# Fitting a helical minibinder to an Endozoicomonas acetyltransferase

The site on this Endozoicomonas acetyltransferase posed a problem of mixed chemistry. Its strands and loops set acidic and basic side chains close together, with a few greasy ones among them. A binder had to cover the nonpolar surface while making up for any water it stripped from the polar groups. Every structure and binding verdict here came from computation, and none was measured.

Target sequence: MIIPTLETDRLILRGFNEQDVEPYAQMCADPEVMKYIGTGQTLSSEESWRGLAMLIGHWELRRFGMWAVEEKLSGQFVGRVGLYNPEGWPGIEVGWALAREYWGKGYATEAAHRSVQWGFENTGADALISLIIPENTASINVSERIGQRFSKAITIKGVNANLYSLNKQSTK

Starting binder, 63 residues: SKEFAKEFLKNLKKLYEKVKATGKYQDLLAAFLKFEAEFKRTGKVTLEYYALRRNMQAALARQ

Here is the predicted structure of the unmutated complex.
Amino acid sequence: MIIPTLETDRLILRGFNEQDVEPYAQMCADPEVMKYIGTGQTLSSEESWRGLAMLIGHWELRRFGMWAVEEKLSGQFVGRVGLYNPEGWPGIEVGWALAREYWGKGYATEAAHRSVQWGFENTGADALISLIIPENTASINVSERIGQRFSKAITIKGVNANLYSLNKQSTK
Amino acid sequence: SKEFAKEFLKNLKKLYEKVKATGKYQDLLAAFLKFEAEFKRTGKVTLEYYALRRNMQAALARQ
């Protein structure tokens, strides 16, 4: 499958490649990045490689997925942002994780907004969700900036999270 | 912006010279010459040019 390439004012959203393996591993080894993701534990390089391979395989199985985010100015890997619906997920999620040096620039909002637009145009989704641990105020702020609103509390894989949701607009 | 596009081309040309010095990757070198000509005409950096930068960086990393 050819993963579509998208752009924003400052970012390229693209398929992952071999050069992403090391910066992705570095991001996943950062405890501040991983604090509110999955188990909250950092990943070894082996674990991060398997996670990256799964994100690429998700595109093949679902025909949507996560993008590698590249900064236009520098060409550097910023993080991963996009769509996520593994088996057993409560809906199509939009999610984001950025390397720590790129926080505070509005990049998660910029990339997630573009991902949401693509998702509504290309997946048939009626809604896009995000599962956010209540203490993760930065991600709650991103969810609200892209137009999501709190929907309900849920437990998934033993973790309590809040489900934020945005419905597809029926016009435009 | 025009300033961004100028700086992008300057940096891409630096990569081009390094790739040219390897004596390999003739397709990348040809793509750069096409990009330079198109940029002189349009003033725009397209997605293909970001991909060219990535491919040149990857080529140099293999050296």

The starting design met the target mainly through helix 3. Binder L47 lay against target T5 and E7, and binder Y50 against target I12 and K72, while binder R53 and R54 both paired with target E70. From helix 1, binder F4 reached target K72 and L73. Each mutant carried one substitution in the current lead, the best design up to that point.

## 1. Q57R

Binder Q57, on helix 3, had no lasting contact with the target. Its replacement by arginine was predicted to bind more tightly than the starting design, and this mutant became the current lead.

R57 hydrogen-bonded to the backbone of target S74, and binder R53 gained a hydrogen bond to the backbone of target L73. Arginine is longer than glutamine and rich in hydrogen-bond donors, which probably let it reach this loop.

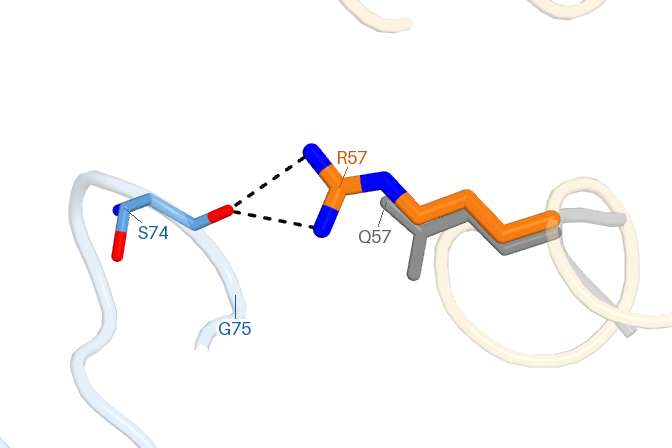
Q57R beside target S74 and G75, with the old side chain in gray, the new one in orange and target residues in blue. Only one of the repeated predictions is pictured each time, with dashes for its possible hydrogen bonds; the discussion ignores those that don't recur across predictions.

## 2. R53W

Binder R53 formed a salt bridge with target E70 and hydrogen bonds to the backbone of target K72 and L73. With tryptophan there, predicted binding strength seemed far lower than for the current lead.

The mutant could not be placed reliably on the target. Tryptophan has no charge and only one side-chain donor, so it presumably could not serve both a carboxylate and a stretch of backbone.

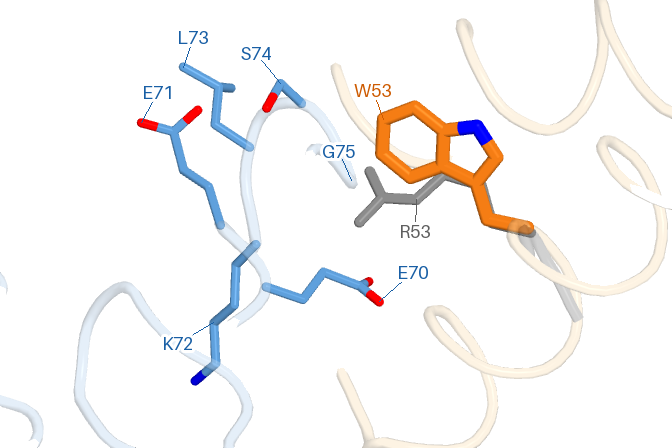
R53W, laid onto the earlier design's pose, with target E70 through G75.

## 3. R54W

Binder R54, next along helix 3, formed a salt bridge with target E70 and lay against both that residue and the like-charged target R14. Per the model, tryptophan here probably lowered affinity by a large margin.

No trustworthy binding geometry emerged. Removing a positive charge beside R14 might have relieved repulsion, but the lost pairing with E70, or the bulk of the indole, apparently mattered more.

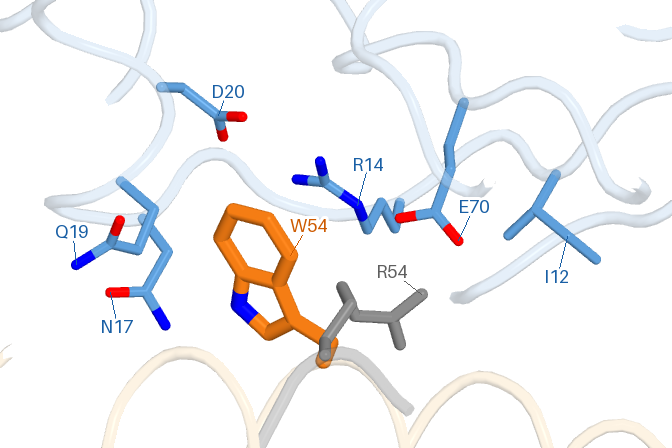
R54W among target residues including R14, Q19 and E70.

## 4. R57Y

Tyrosine replaced binder R57 and its hydrogen bond to the backbone of target S74. The current lead was predicted to remain much the better binder.

The position of the mutant on the target was uncertain. Tyrosine can donate a hydrogen bond, but its rigid ring may have been unable to deliver the hydroxyl where the flexible arginine had reached.

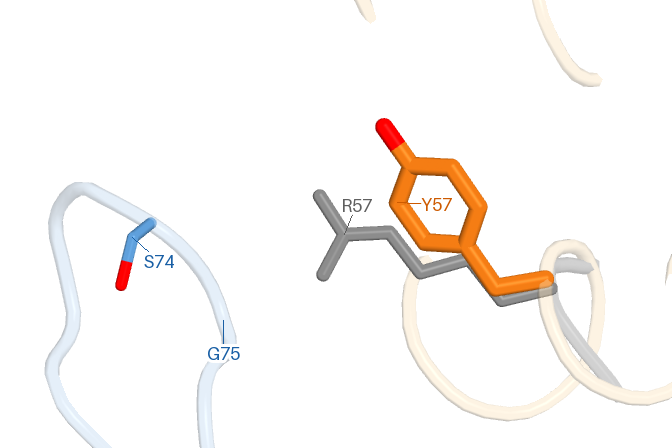
R57Y near target S74 and G75.

## 5. L9M

Binder L9, in helix 1, made no steady contact with the target. The methionine mutant was expected to show stronger binding than the current lead, and L9M was carried forward alongside Q57R.

M9 did not engage the target either, so contacts did not explain the gain. A subtle change in how the binder's helices settled together was possible, but unproven.

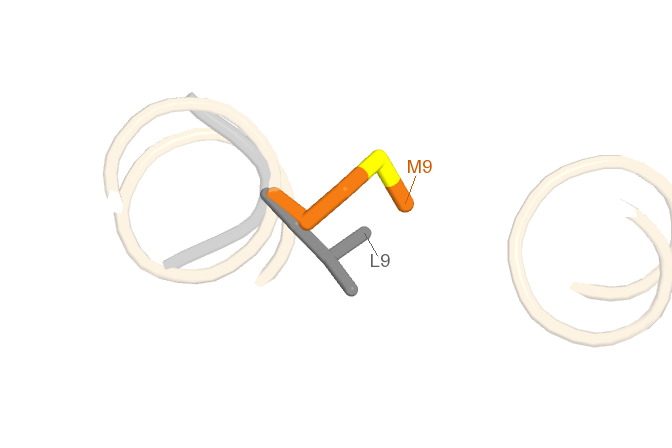
L9M, with no target residue close enough to draw.

## 6. K18R

Binder K18 was another helix 1 residue outside the interface. Taken alone, its exchange for arginine gave predicted binding about as tight as that of the current lead, which stayed unchanged.

R18 also remained clear of the target. Keeping the same charge at a position with no target partner plausibly changed little.

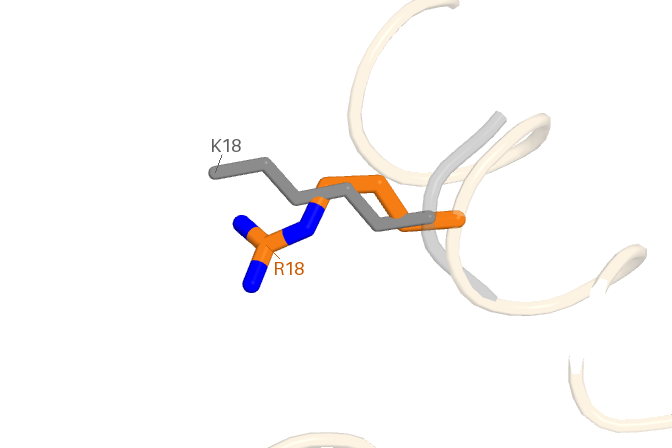
K18R, with no target residue within drawing range.

## 7. Y50Q

Binder Y50, on helix 3, rested against target I12 and K72. The glutamine mutant was predicted to bind far less tightly than the current lead.

It had no dependable placement on the target. An aromatic ring offers a broad face to an isoleucine and to the hydrocarbon stem of a lysine, and the smaller, more polar glutamine probably left that surface poorly covered.

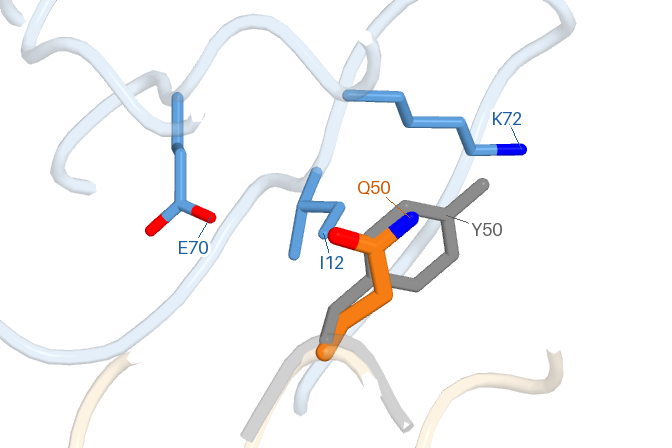
Y50Q with target I12, E70 and K72.

## 8. R54F

Phenylalanine replaced binder R54, removing the side chain that lay beside target R14 and paired with target E70. Computed binding strength fell far below that of the current lead.

F54 settled against target R14, N17 and Q19, and binder R62 gained a salt bridge with target E18. However, binder L47 lost a contact it had by then made with target I12, and R53 lost its bond to the L73 backbone. The new contacts apparently could not repay these losses and the missing E70 salt bridge.

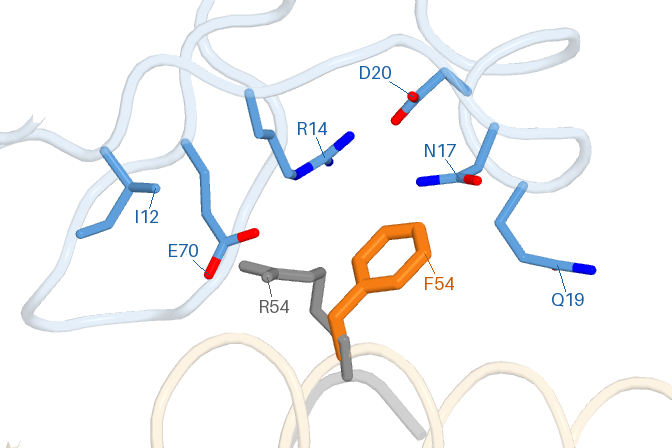
R54F with target residues including R14, N17, Q19 and E70.

## 9. L47A

Binder L47, on helix 3, nestled against target T5, E7 and I12. According to the model, shortening it to alanine probably cost a great deal of affinity.

A47 only grazed T5 and E7 and no longer reached I12. A lone methyl group was likely too small to fill the space that leucine had occupied.

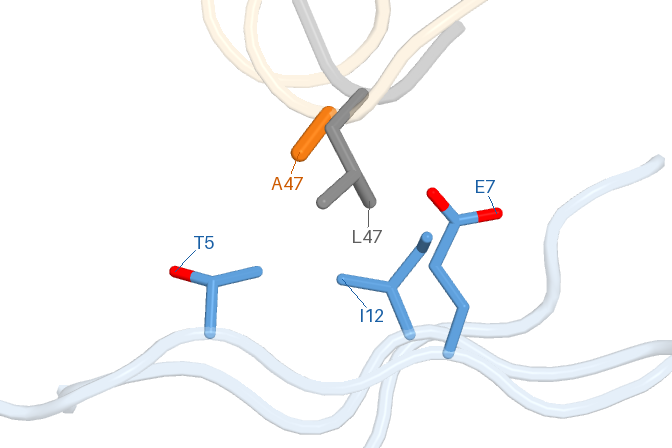
L47A facing target T5, E7 and I12.

## 10. E7Q

The binder's own E7, in helix 1, had no regular partner on the target. With glutamine in its place, the mutant was predicted to roughly match the current lead as a binder, and it was not adopted.

Q7 made no lasting contact either, suggesting that this negative charge mattered little to the interface.

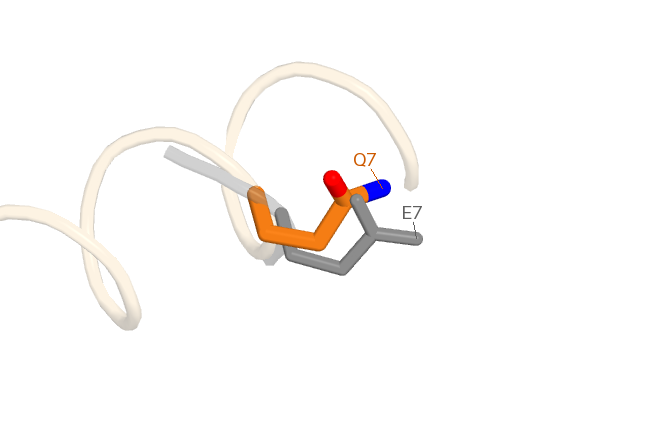
Binder E7Q, with no target residue near enough to show.

## 11. F35L

Binder F35 sat in helix 2, without a stable target contact. The leucine mutant was expected to bind more strongly than the current lead and took its place, adding F35L to Q57R and L9M.

L35 likewise stayed off the target, leaving the improvement unexplained by contacts. The smaller side chain may have altered packing within the binder.

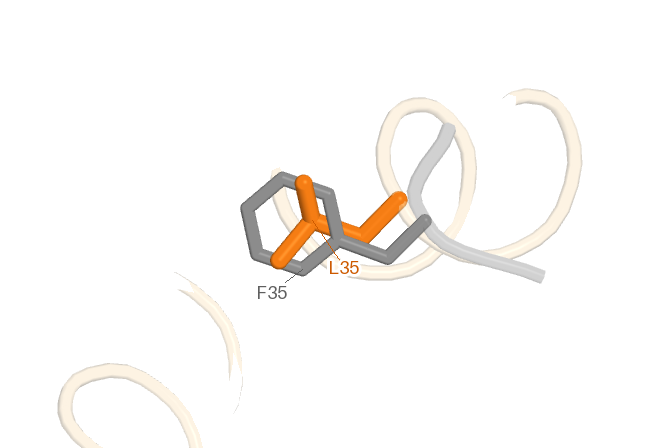
F35L, with no target residue close enough to appear.

## 12. L47F

Here phenylalanine replaced binder L47, which touched target T5, E7 and I12. On its own, this substitution was predicted to leave binding far weaker than in the current lead.

F47 kept only the contact with T5. Since alanine had also fared badly, the position seemed to depend on shape as well as greasiness, with branched leucine fitting where a flat ring did not.

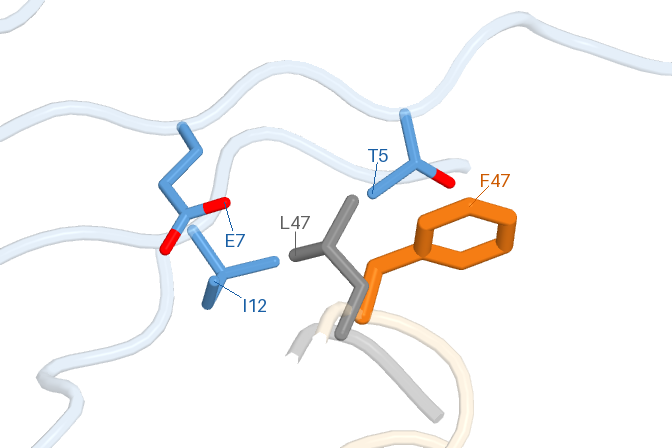
L47F beside target T5, E7 and I12.

## 13. R54Y

In the current lead, binder R54 still leaned on target R14 and formed its salt bridge with target E70. The tyrosine mutant was predicted to bind much less tightly.

The model could not settle on how it sat on the target. A hydroxyl on the ring was apparently no substitute for a positive charge opposite E70.

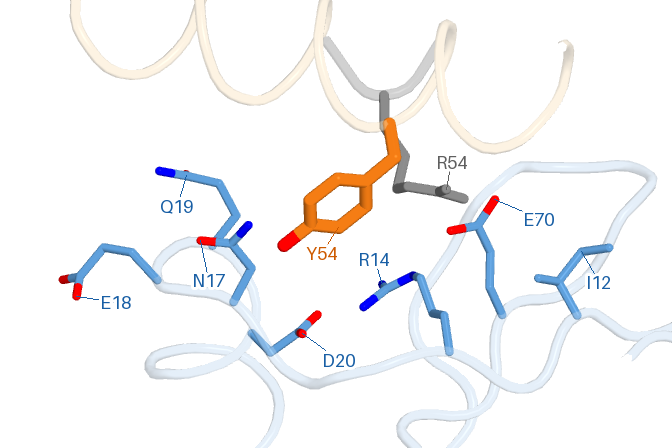
R54Y surrounded by target residues including R14, N17, Q19 and E70.

## 14. R54V

The small, branched valine took the place of binder R54, the neighbor of target R14 and partner of target E70. Modelled binding strength appeared far lower than for the current lead.

V54 merely brushed target R14, N17, Q19 and E70. Binder R57 gained a hydrogen bond to the backbone of target G75, but the L47 contact with I12 and the R53 bond to L73 disappeared. Excess bulk could not explain this result. Every replacement at position 54 had removed the salt bridge, making that the likeliest common cause.

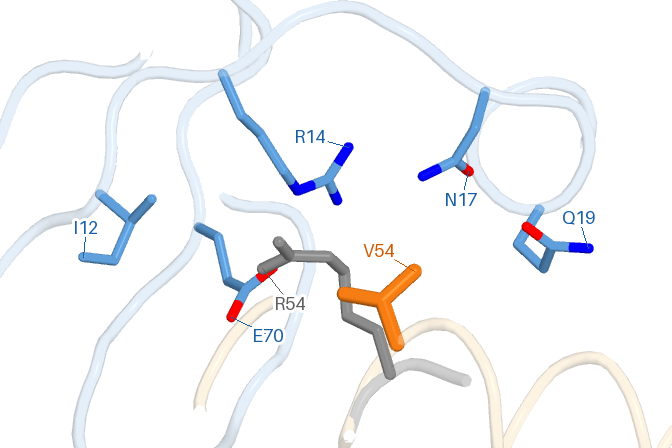
R54V with target I12, R14, N17, Q19 and E70.

## 15. Y49M

Binder Y49 lay on helix 3 between interface residues, but had no persistent target contact itself. Per the model, methionine there probably left affinity about the same, and the current lead was retained.

M49 found no target partner either. Neighboring side chains point about 100 degrees apart around a helix, which likely explained why position 49 tolerated a change when position 50 had not.

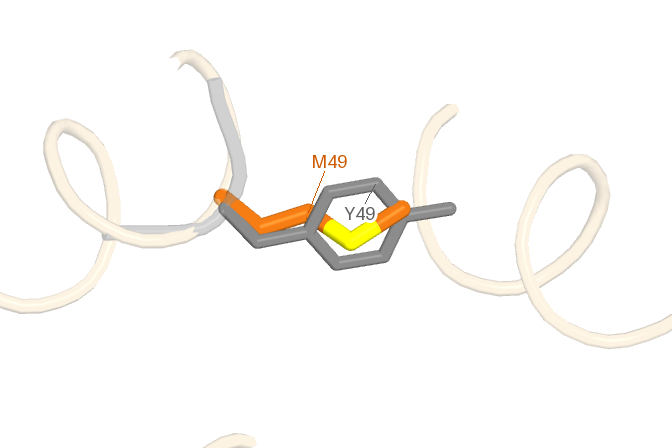
Y49M, with no target residue close enough to include.

## 16. R57L

Leucine replaced binder R57, the hydrogen-bond partner of the target S74 backbone. The current lead was expected to stay the better binder.

L57 made no steady target contact, and binder R53 lost the bond to L73 that had arrived with Q57R. Considered with glutamine and tyrosine, this suggested that the position needed a long, flexible donor, which might also help hold R53 against the loop.

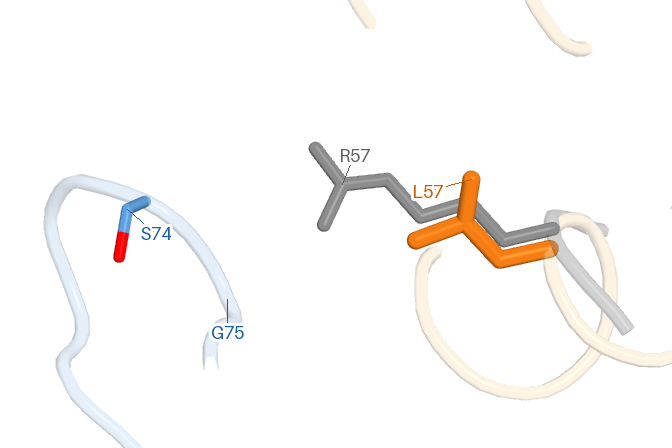
R57L near target S74 and G75.

## 17. F4L

Binder F4, in helix 1, lay against target K72 and L73. The leucine mutant was predicted to show weaker binding than the current lead.

L4 made only glancing contact with L73. Binder F8 picked up a contact with that residue, while binder L47 lost target I12. Leucine probably lacked the reach and breadth to cover the loop as the phenyl ring had.

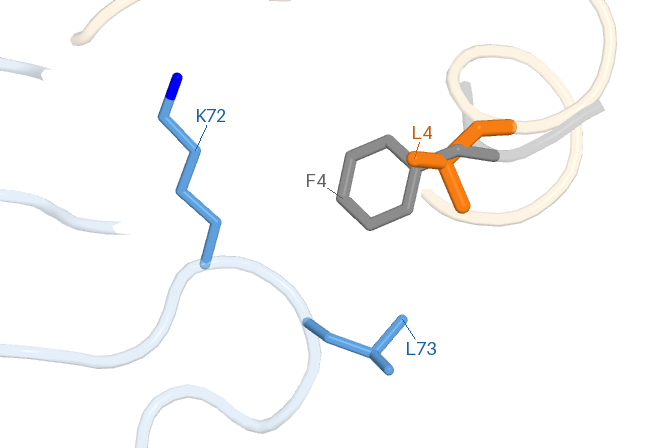
F4L beside target K72 and L73.

## 18. F4H

Histidine offered a different ring in place of binder F4, which covered target K72 and L73. Taken alone, the substitution was predicted to loosen binding relative to the current lead.

H4 held no consistent contact with the target. Its smaller, more polar ring was presumably a poor partner for leucine and the stem of lysine. Together with F4L, this pointed to a need for both size and hydrophobicity.

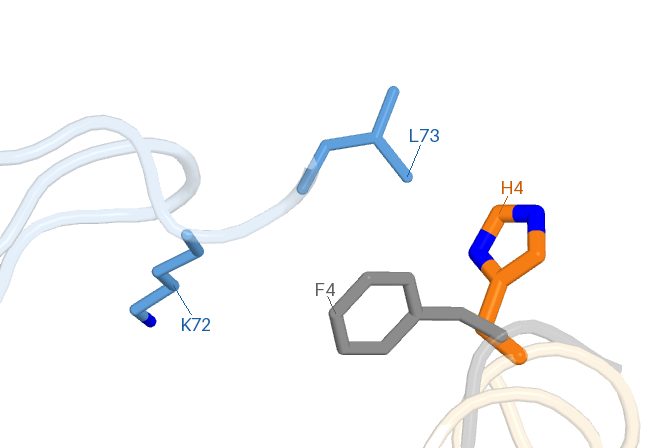
F4H beside target K72 and L73.

## What this target wants from a binder

The best design overall was Q57R+L9M+F35L, predicted to bind far better than the starting design and with a confidently modelled interface.

Final binder: SKEFAKEFMKNLKKLYEKVKATGKYQDLLAAFLKLEAEFKRTGKVTLEYYALRRNMRAALARQ

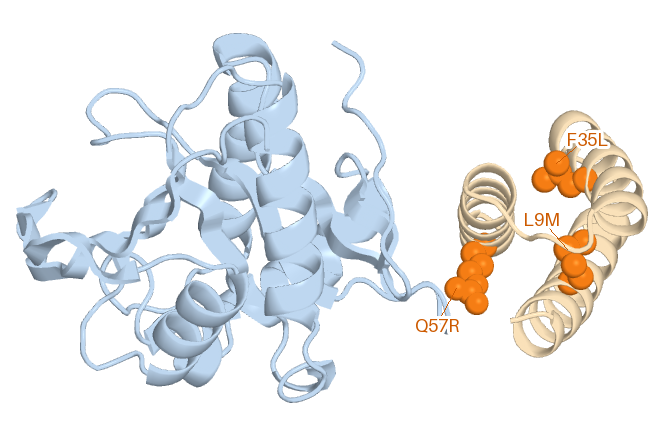
The final complex, with the target in pale blue, the binder in pale orange and side chains changed from the start as orange spheres.

The predictions favored three arginines on binder helix 3. R53 and R54 paired with target E70, while R53 and R57 hydrogen-bonded to the target backbone from K72 to S74. Arginine remained the preferred residue at position 54 despite the nearby target R14.

They also favored closely fitted nonpolar surface: binder L47 against target T5, E7 and I12, the ring of binder Y50 against target I12 and K72, and the large hydrophobic ring of binder F4 against target K72 and L73. Binder A58 touched target Q19 in the final model but was never varied. Away from the target, binder M9 and L35 were favored for reasons the contacts did not reveal, and positions 7, 18 and 49 tolerated the substitutions tried.

The changes to avoid, on these predictions, were trading the interface arginines for aromatic or aliphatic residues, putting a much smaller side chain or a flat ring at position 47, and placing smaller or more polar residues at positions 4 and 50.